# An antibody Fv against an acidic face of phosphoribosylpyrophosphate synthetase

A surface rich in carboxylates is well solvated, and a binder must compensate for the water it displaces. This site on phosphoribosylpyrophosphate synthetase from Mucilaginibacter poses that problem across strands and loops, where acidic residues mingle with a lysine and a little hydrophobic surface. All structures and binding outcomes here are computed predictions, not measurements.

Target sequence: MTETFILPVDYLGTEHEFKARLERYGYTHRIAVLIDEHTFNFEPDEEGCYRAINTPEQPKAPNVVSINLLRAVAEKLAKLGA

Starting Fv: VH: QVQLQESGPGLVKPSETLSLTCTVSGFPIRRYDSHWVRQAPGKGLEWLGVIYSDGSTNYNTPFTSRLTISVDTSKNQFSLKLSSVTAADTAVYYCARALGTYLDHWGQGTLVTVSS VL: EIVLTQSPDFQSVTPKEKVTITCRASQSTKATVHWYQQKPDQSPKLLIKHDEILESGIPSRFSGSGSGTDFTLTINSLEAEDAATYYCQQRYNGLFTFGQGTKLEIK

Predicted complex (target, then binder):
């Protein structure tokens, strides 16, 4: 089951807003976040922290999106999960 | 509450520079991207350009040689200058705030007429 | 370089009818499409963001869908107040593009 929502992110003092999708996989989940033309998948750890995961479709961050932006997205996801 | 308001001369002579200011309130301008859009009478919306929070700009292709967008964060204002205007530049000019890829708040618009 | 082409350009409609407006992009992107309503003598107002998500305060009779090159705005039961011009918009490669607009009038 999937759920689509808007993820607001404050990055370097600028407000961003991304389309995000919650994807459930039994006892875990993934949040797919669309940043411009690229989807980045985030998964939680046992402490509720998120990190972007590598997928075949996902290029390395320096070529398409700042790693620091991905970190800000992960931090926002963790706050929403708390 | 979020508000954007355009101001400037409503009449500009051909070949001169059209100059407008957008004053924003309810949010600090440095936290959002700031856009200009225009609409010729009876016509559709035409995106002119953006100034990003970092001060860089991006202009629609037809306007790259004539358009300057600038910002004054201390006054919470951004501005438009369009040089060498003709009657084809007669339009309602809107300022707008973006959240990334869409424009969530718009000014009420101001008509600028280019006429001798 | 994206061109957004809306259909129809104009439609005269009866209250309570279902209305569908289409927006076709000149090439397929993974970027989303947004929809705006502009009533006579007013500024545009955001209705739908990211293809399908209603902006806060927008009535549920409005909905959006689409992907690739084909996007739609639907008004399920038209109200008289929905007489307006509707625009789709996409950002691609840093450039914002609007469709040419679709004008709805009440019969």
């Amino acid at each position: 089951m999937t759920e689509t929502f808007i993820l607001p992110v404050d990055y370097l003092g600028t407000e961003h807003e991304f389309k995000a999708r919650l994807e459930r996989y039994g006892y875990t989940h993934r949040i797919a976040v669309l940043i411009d033309e690229h989807t980045f998948n985030f998964e939680p750890d046992e402490e509720g922290c998120y990190r972007a995961i590598n997928t075949p479709e996902q290029p390395k961050a320096p070529n398409v999106v700042s790693i620091n932006l991905l970190r800000a997205v992960a931090e926002k996801l963790a706050k929403l999960g708390a | 509450q979020v508000q954007l308001q355009e101001s400037g001369p409503g009449l500009v002579k051909p070949s001169e520079t059209l100059s407008l200011t957008c004053t924003v309130s309810g949010f600090p301008i440095r936290r959002y991207d700031s856009h200009w859009v225009r609409q010729a009478p009876g016509k559709g919306l035409e995106w002119l350009g953006v100034i990003y929070s970092d001060g860089s700009t991006n202009y629609n292709t037809p306007f790259t040689s004539r358009l300057t967008i600038s910002v004054d964060t201390s006054k919470n204002q951004f501005s438009l200058k369009l040089s060498s205007v003709t009657a084809a530049d007669t339009a309602v000019y809107y300022c707008a705030r973006a959240l990334g890829t869409y424009l969530d708040h718009w000014g009420q618009g101001t008509l600028v007429t280019v006429s001798s | 370089e994206i061109v957004l082409t809306q259909s129809p350009d104009f439609q005269s409609v009866t209250p309570k009818e279902k209305v569908t407006i289409t927006c076709r992009a000149s090439q397929s992107t993974k970027a989303t499409v947004h929809w705006y309503q502009q009533k006579p003598d007013q500024s545009p107002k955001l209705l739908i963001k990211h293809d399908e998500i209603l902006e806060s305060g927008i009535p549920s009779r409005f909905s959006g869908s689409g992907s690739g090159t084909d996007f739609t705005l639907t008004i399920n039961s038209l109200e008289a107040e929905d007489a307006a011009t509707y625009y789709c918009q996409q950002r691609y490669n840093g450039l914002f593009t609007f469709g040419q607009g679709t004008k709805l009038e009440i019969k």

HC and LC mark the binder's heavy and light chains, each numbered sequentially. Initially, the HC loops meet target D10 and G13 to E17, while the LC reaches toward target I6, E17, K19, D36 and E37. Each mutant is compared with the baseline, the best design so far.

## LC T to S at position 32

LC T32 grazes target K19 and L34. Predicted binding with serine holds, and the baseline stays. Serine grazes the same residues and HC L99 gains contact with target H16, so threonine's methyl group seems dispensable.

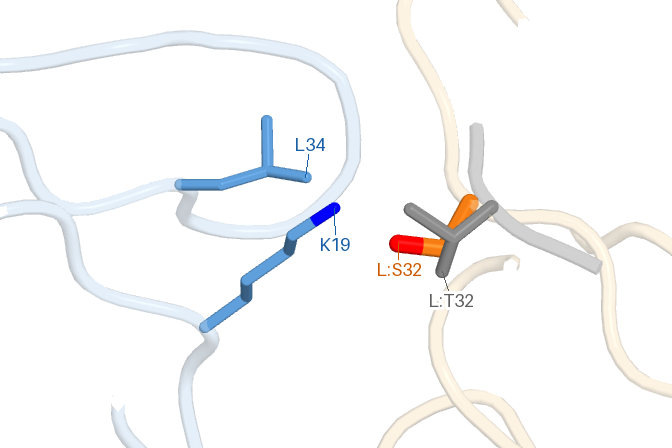
LC T to S at position 32, with the old side chain gray, the new one orange, and target K19 and L34 blue. Dashes in these pictures mark polar contacts in a single prediction; the text follows the consensus of the predictions, so the two can differ.

## LC Y to A at position 92

LC Y92 rests against target E37. For predicted binding, alanine is neutral, and tyrosine stays. Alanine scarcely reaches target E37, suggesting that the ring's packing contributes little.

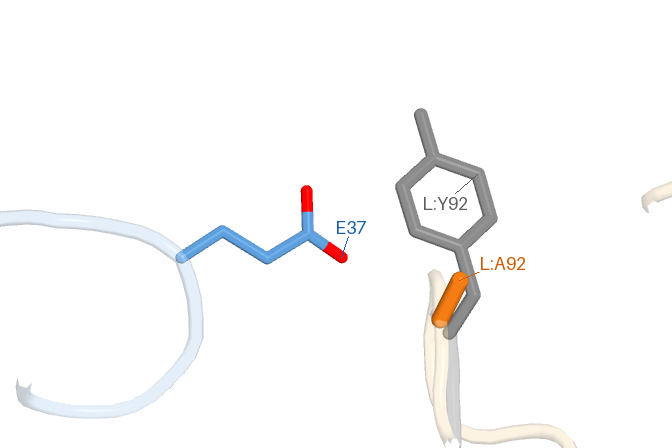
LC Y to A at position 92, beside target E37.

## LC K to D at position 30

LC K30 only brushes target L34, D36 and E37. If aspartate is introduced, the computed verdict is improvement, and this mutant becomes the baseline. LC D30 hydrogen-bonds to target T39. Despite the acidic neighborhood, a well-placed acceptor apparently serves better than an unpaired positive charge.

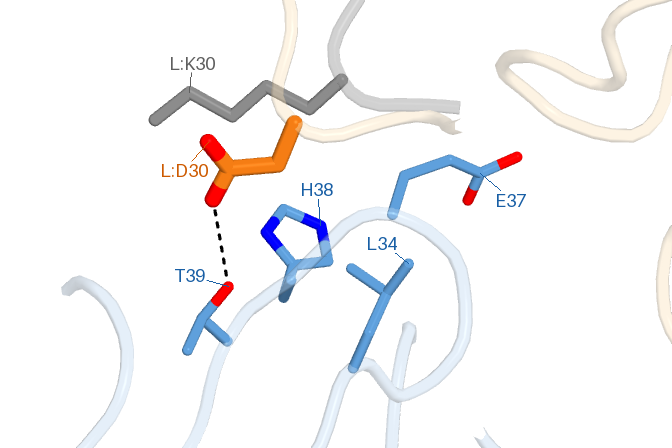
LC K to D at position 30, with target L34, E37, H38 and T39.

## HC R to L at position 31

HC R31 forms salt bridges with target D10 and E15, and both packs against and hydrogen-bonds to target G13 and E15. With leucine in place, modelled binding is greatly reduced. No reliable pose emerges, plausibly because a hydrocarbon cannot satisfy the carboxylates.

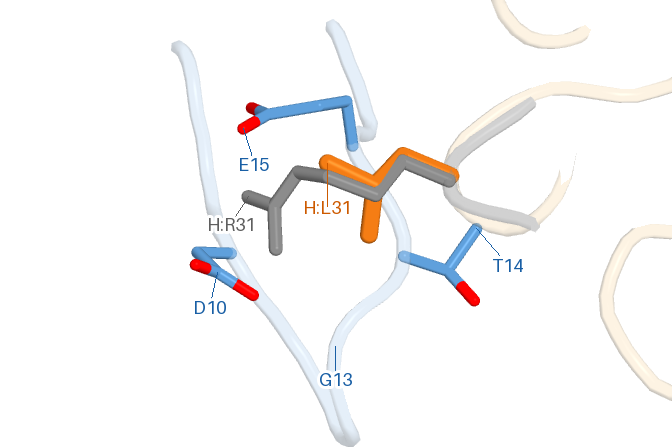
HC R to L at position 31, laid onto the baseline's pose, with target D10, G13, T14 and E15.

## LC D to E at position 30

LC D30 hydrogen-bonds to target T39. Given glutamate, the Fv is expected to bind as before, so aspartate stays. Glutamate also reaches that threonine's backbone, but HC S53 loses its packing against target T14, as does LC T32 against target L34. These changes may cancel.

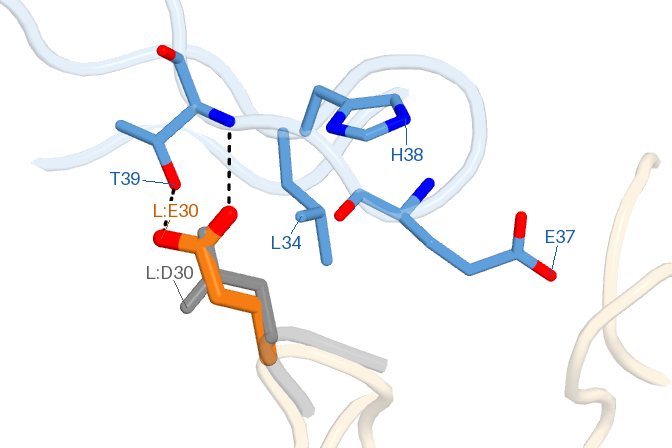
LC D to E at position 30, with target L34, E37, H38 and T39.

## HC R to G at position 31

HC R31 pairs with target D10 and E15. Predicted binding with glycine worsens sharply. The model cannot place this mutant with confidence; removing the side chain probably sacrifices charge pairing and loosens the loop.

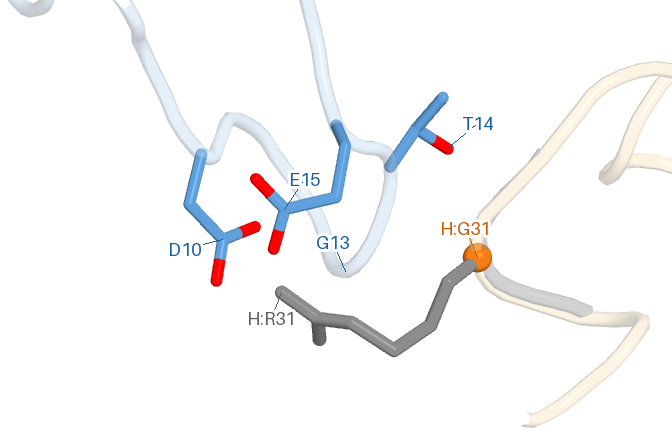
HC R to G at position 31, with target D10, G13, T14 and E15.

## HC L to K at position 99

HC L99 lies across target E15, H16 and E17. For computed binding, lysine is detrimental. It packs only against target E17 and forms no salt bridge, although HC Y32 gains a hydrogen bond to target E15. Merely bringing charge near acids seems not to repay the lost packing.

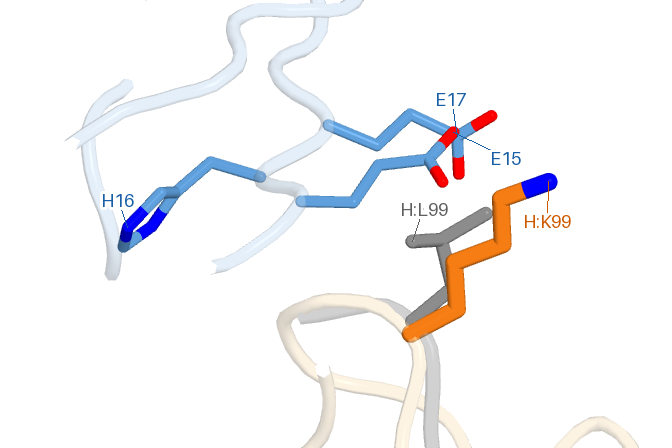
HC L to K at position 99, with target E15, H16 and E17.

## HC R to S at position 31

Besides its salt bridges, HC R31 hydrogen-bonds to the target backbone at G13 and E15. If serine is introduced, the predicted verdict is impairment. Serine preserves those hydrogen bonds but loses the salt bridges, which may explain a milder penalty than with leucine or glycine.

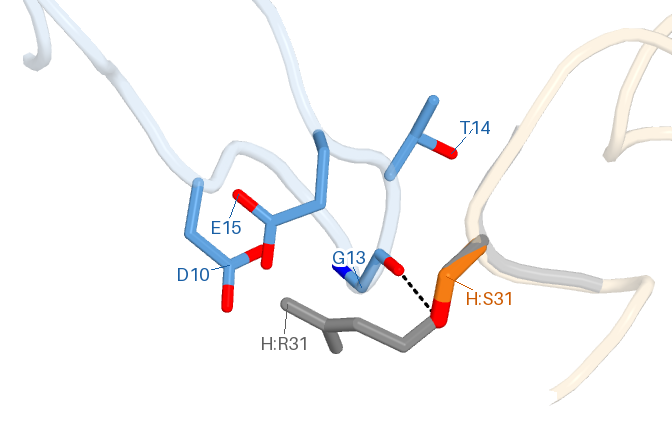
HC R to S at position 31, with target D10, G13, T14 and E15.

## HC Y to H at position 102

HC Y102 hydrogen-bonds to target E17. With histidine applied, modelled binding is maintained, and tyrosine stays. Histidine keeps the bond, so a smaller polar ring appears sufficient.

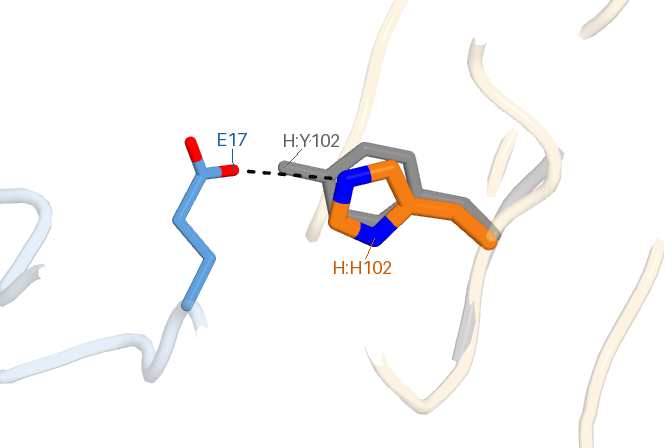
HC Y to H at position 102, beside target E17.

## HC R to Y at position 31

HC R31 offers its guanidinium group to target D10 and E15. Carrying tyrosine, the Fv is predicted to bind far less readily. Its placement is uncertain, but a hydroxyl on a rigid ring is presumably a poor substitute for a flexible cation.

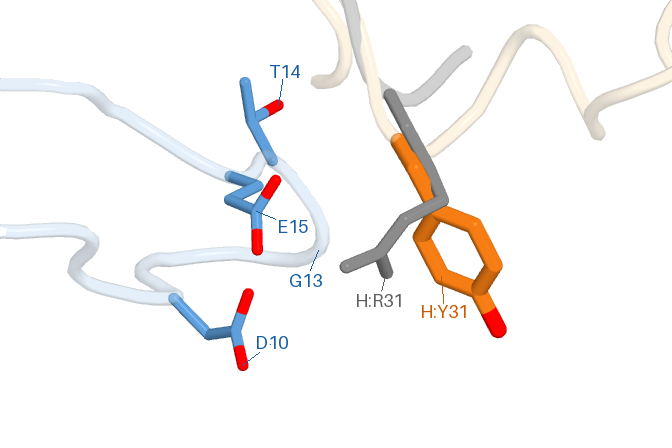
HC R to Y at position 31, with target D10, G13, T14 and E15.

## HC R to F at position 31

HC R31 combines charge pairing with packing against target G13 and E15. Computed binding with phenylalanine worsens greatly. No dependable pose results, consistent with bulk being unable to replace polar contacts.

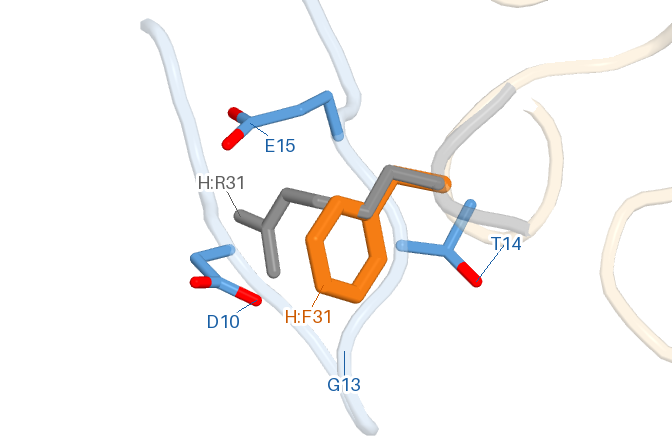
HC R to F at position 31, laid onto the baseline's pose, with target D10, G13, T14 and E15.

## LC D to W at position 51

LC D51 forms a salt bridge with target K19. For predicted binding, tryptophan is severely detrimental. The model finds no convincing arrangement; lost charge and added bulk could both be responsible.

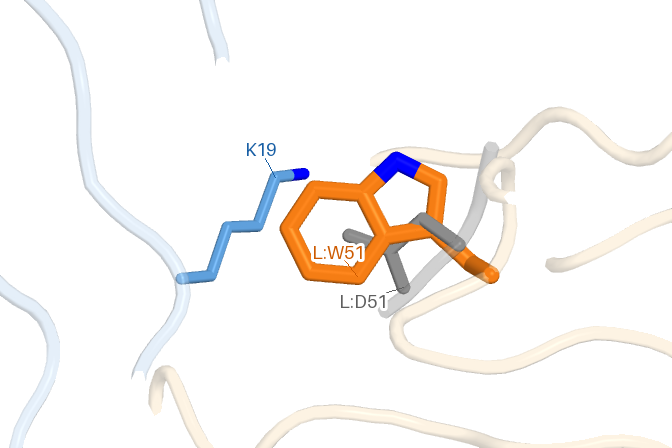
LC D to W at position 51, beside target K19.

## LC K to N at position 49

LC K49, a framework residue, forms a salt bridge with target E17. If asparagine is introduced, the modelled verdict is impairment. The shorter, neutral side chain merely skims target I6, and the missing bridge is the likely cost.

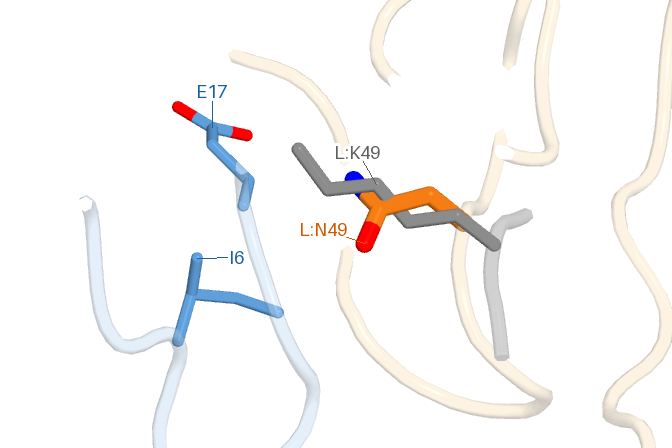
LC K to N at position 49, with target I6 and E17.

## LC T to S at position 32, alongside LC D30

In the baseline, which now carries LC D30, LC T32 packs against target L34. With serine applied, predicted binding is enhanced, and the mutation is carried forward. Serine touches target K19 and L34 only lightly, while LC A31 gains packing against target E37. The same mutation is neutral alongside LC K30, so the smaller residue may help the loop settle once aspartate anchors it.

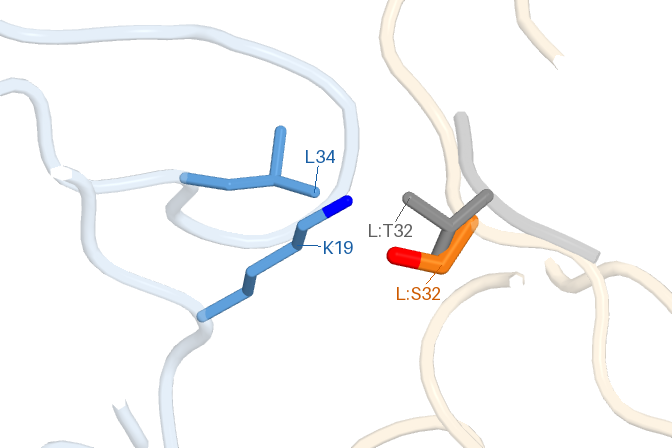
LC T to S at position 32, with target K19 and L34.

## LC R to K at position 91

LC R91 forms a salt bridge with target D36. Given lysine, the Fv is expected to bind far more readily, and this mutant becomes the baseline. Lysine keeps the bridge and also packs against that aspartate. Its compact charged tip may fit more closely, though the contacts hardly explain so large a gain.

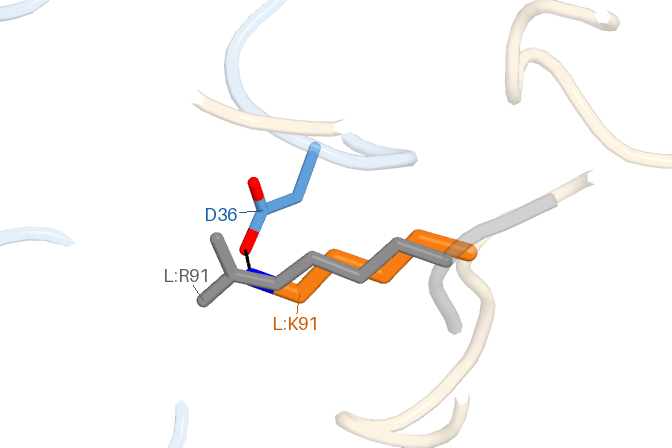
LC R to K at position 91, beside target D36.

## HC Y to W at position 102

HC Y102 hydrogen-bonds to target E17. Predicted binding with tryptophan worsens sharply, and tyrosine stays. The bond disappears and the pose shifts. HC R31 loses its salt bridge to target D10, along with its packing and backbone bond to target E15. New contacts elsewhere with target T14 and E17 do not compensate. The larger ring probably pushes the Fv out of register.

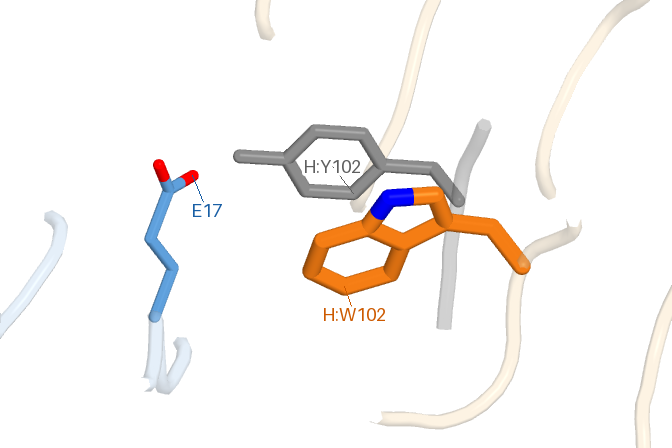
HC Y to W at position 102, beside target E17.

## The resulting design

The best design combines three LC mutations: K to D at position 30, T to S at position 32, and R to K at position 91. Its predicted binding is far better than the starting Fv's, and its interface is modelled with confidence.

Final Fv: VH: QVQLQESGPGLVKPSETLSLTCTVSGFPIRRYDSHWVRQAPGKGLEWLGVIYSDGSTNYNTPFTSRLTISVDTSKNQFSLKLSSVTAADTAVYYCARALGTYLDHWGQGTLVTVSS VL: EIVLTQSPDFQSVTPKEKVTITCRASQSTDASVHWYQQKPDQSPKLLIKHDEILESGIPSRFSGSGSGTDFTLTINSLEAEDAATYYCQQKYNGLFTFGQGTKLEIK

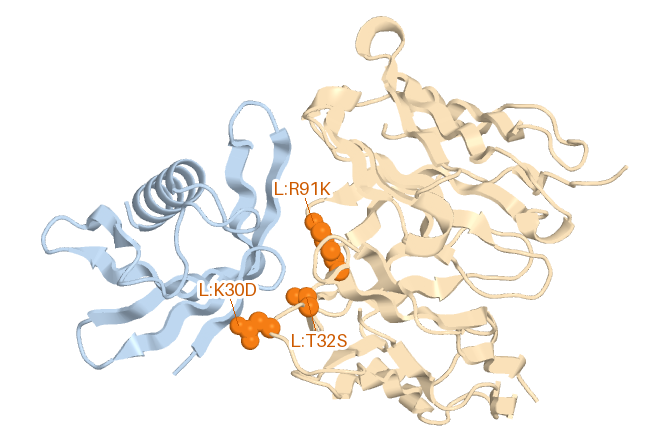
The final complex, with the target pale blue, the binder pale orange, and side chains that differ from the start as orange spheres.

## What this target asks of a binder

The predictions favor charges with definite partners: arginine at HC 31 for target D10 and E15, lysine at LC 49 for target E17, aspartate at LC 51 for target K19, and lysine over arginine at LC 91 for target D36.

Around these, they favor leucine at HC 99 for packing along the strand, and tyrosine or histidine at HC 102 for hydrogen bonding. Either acidic residue at LC 30 suits target T39, and serine at LC 32 helps alongside LC D30. LC 92 tolerates losing its ring.

They disfavor removing the paired charges, trading the packed leucine for an unpaired lysine, and placing tryptophan at LC 51 or HC 102. On this acidic surface, the position and fit of a charge appear to matter more than a greater net positive charge.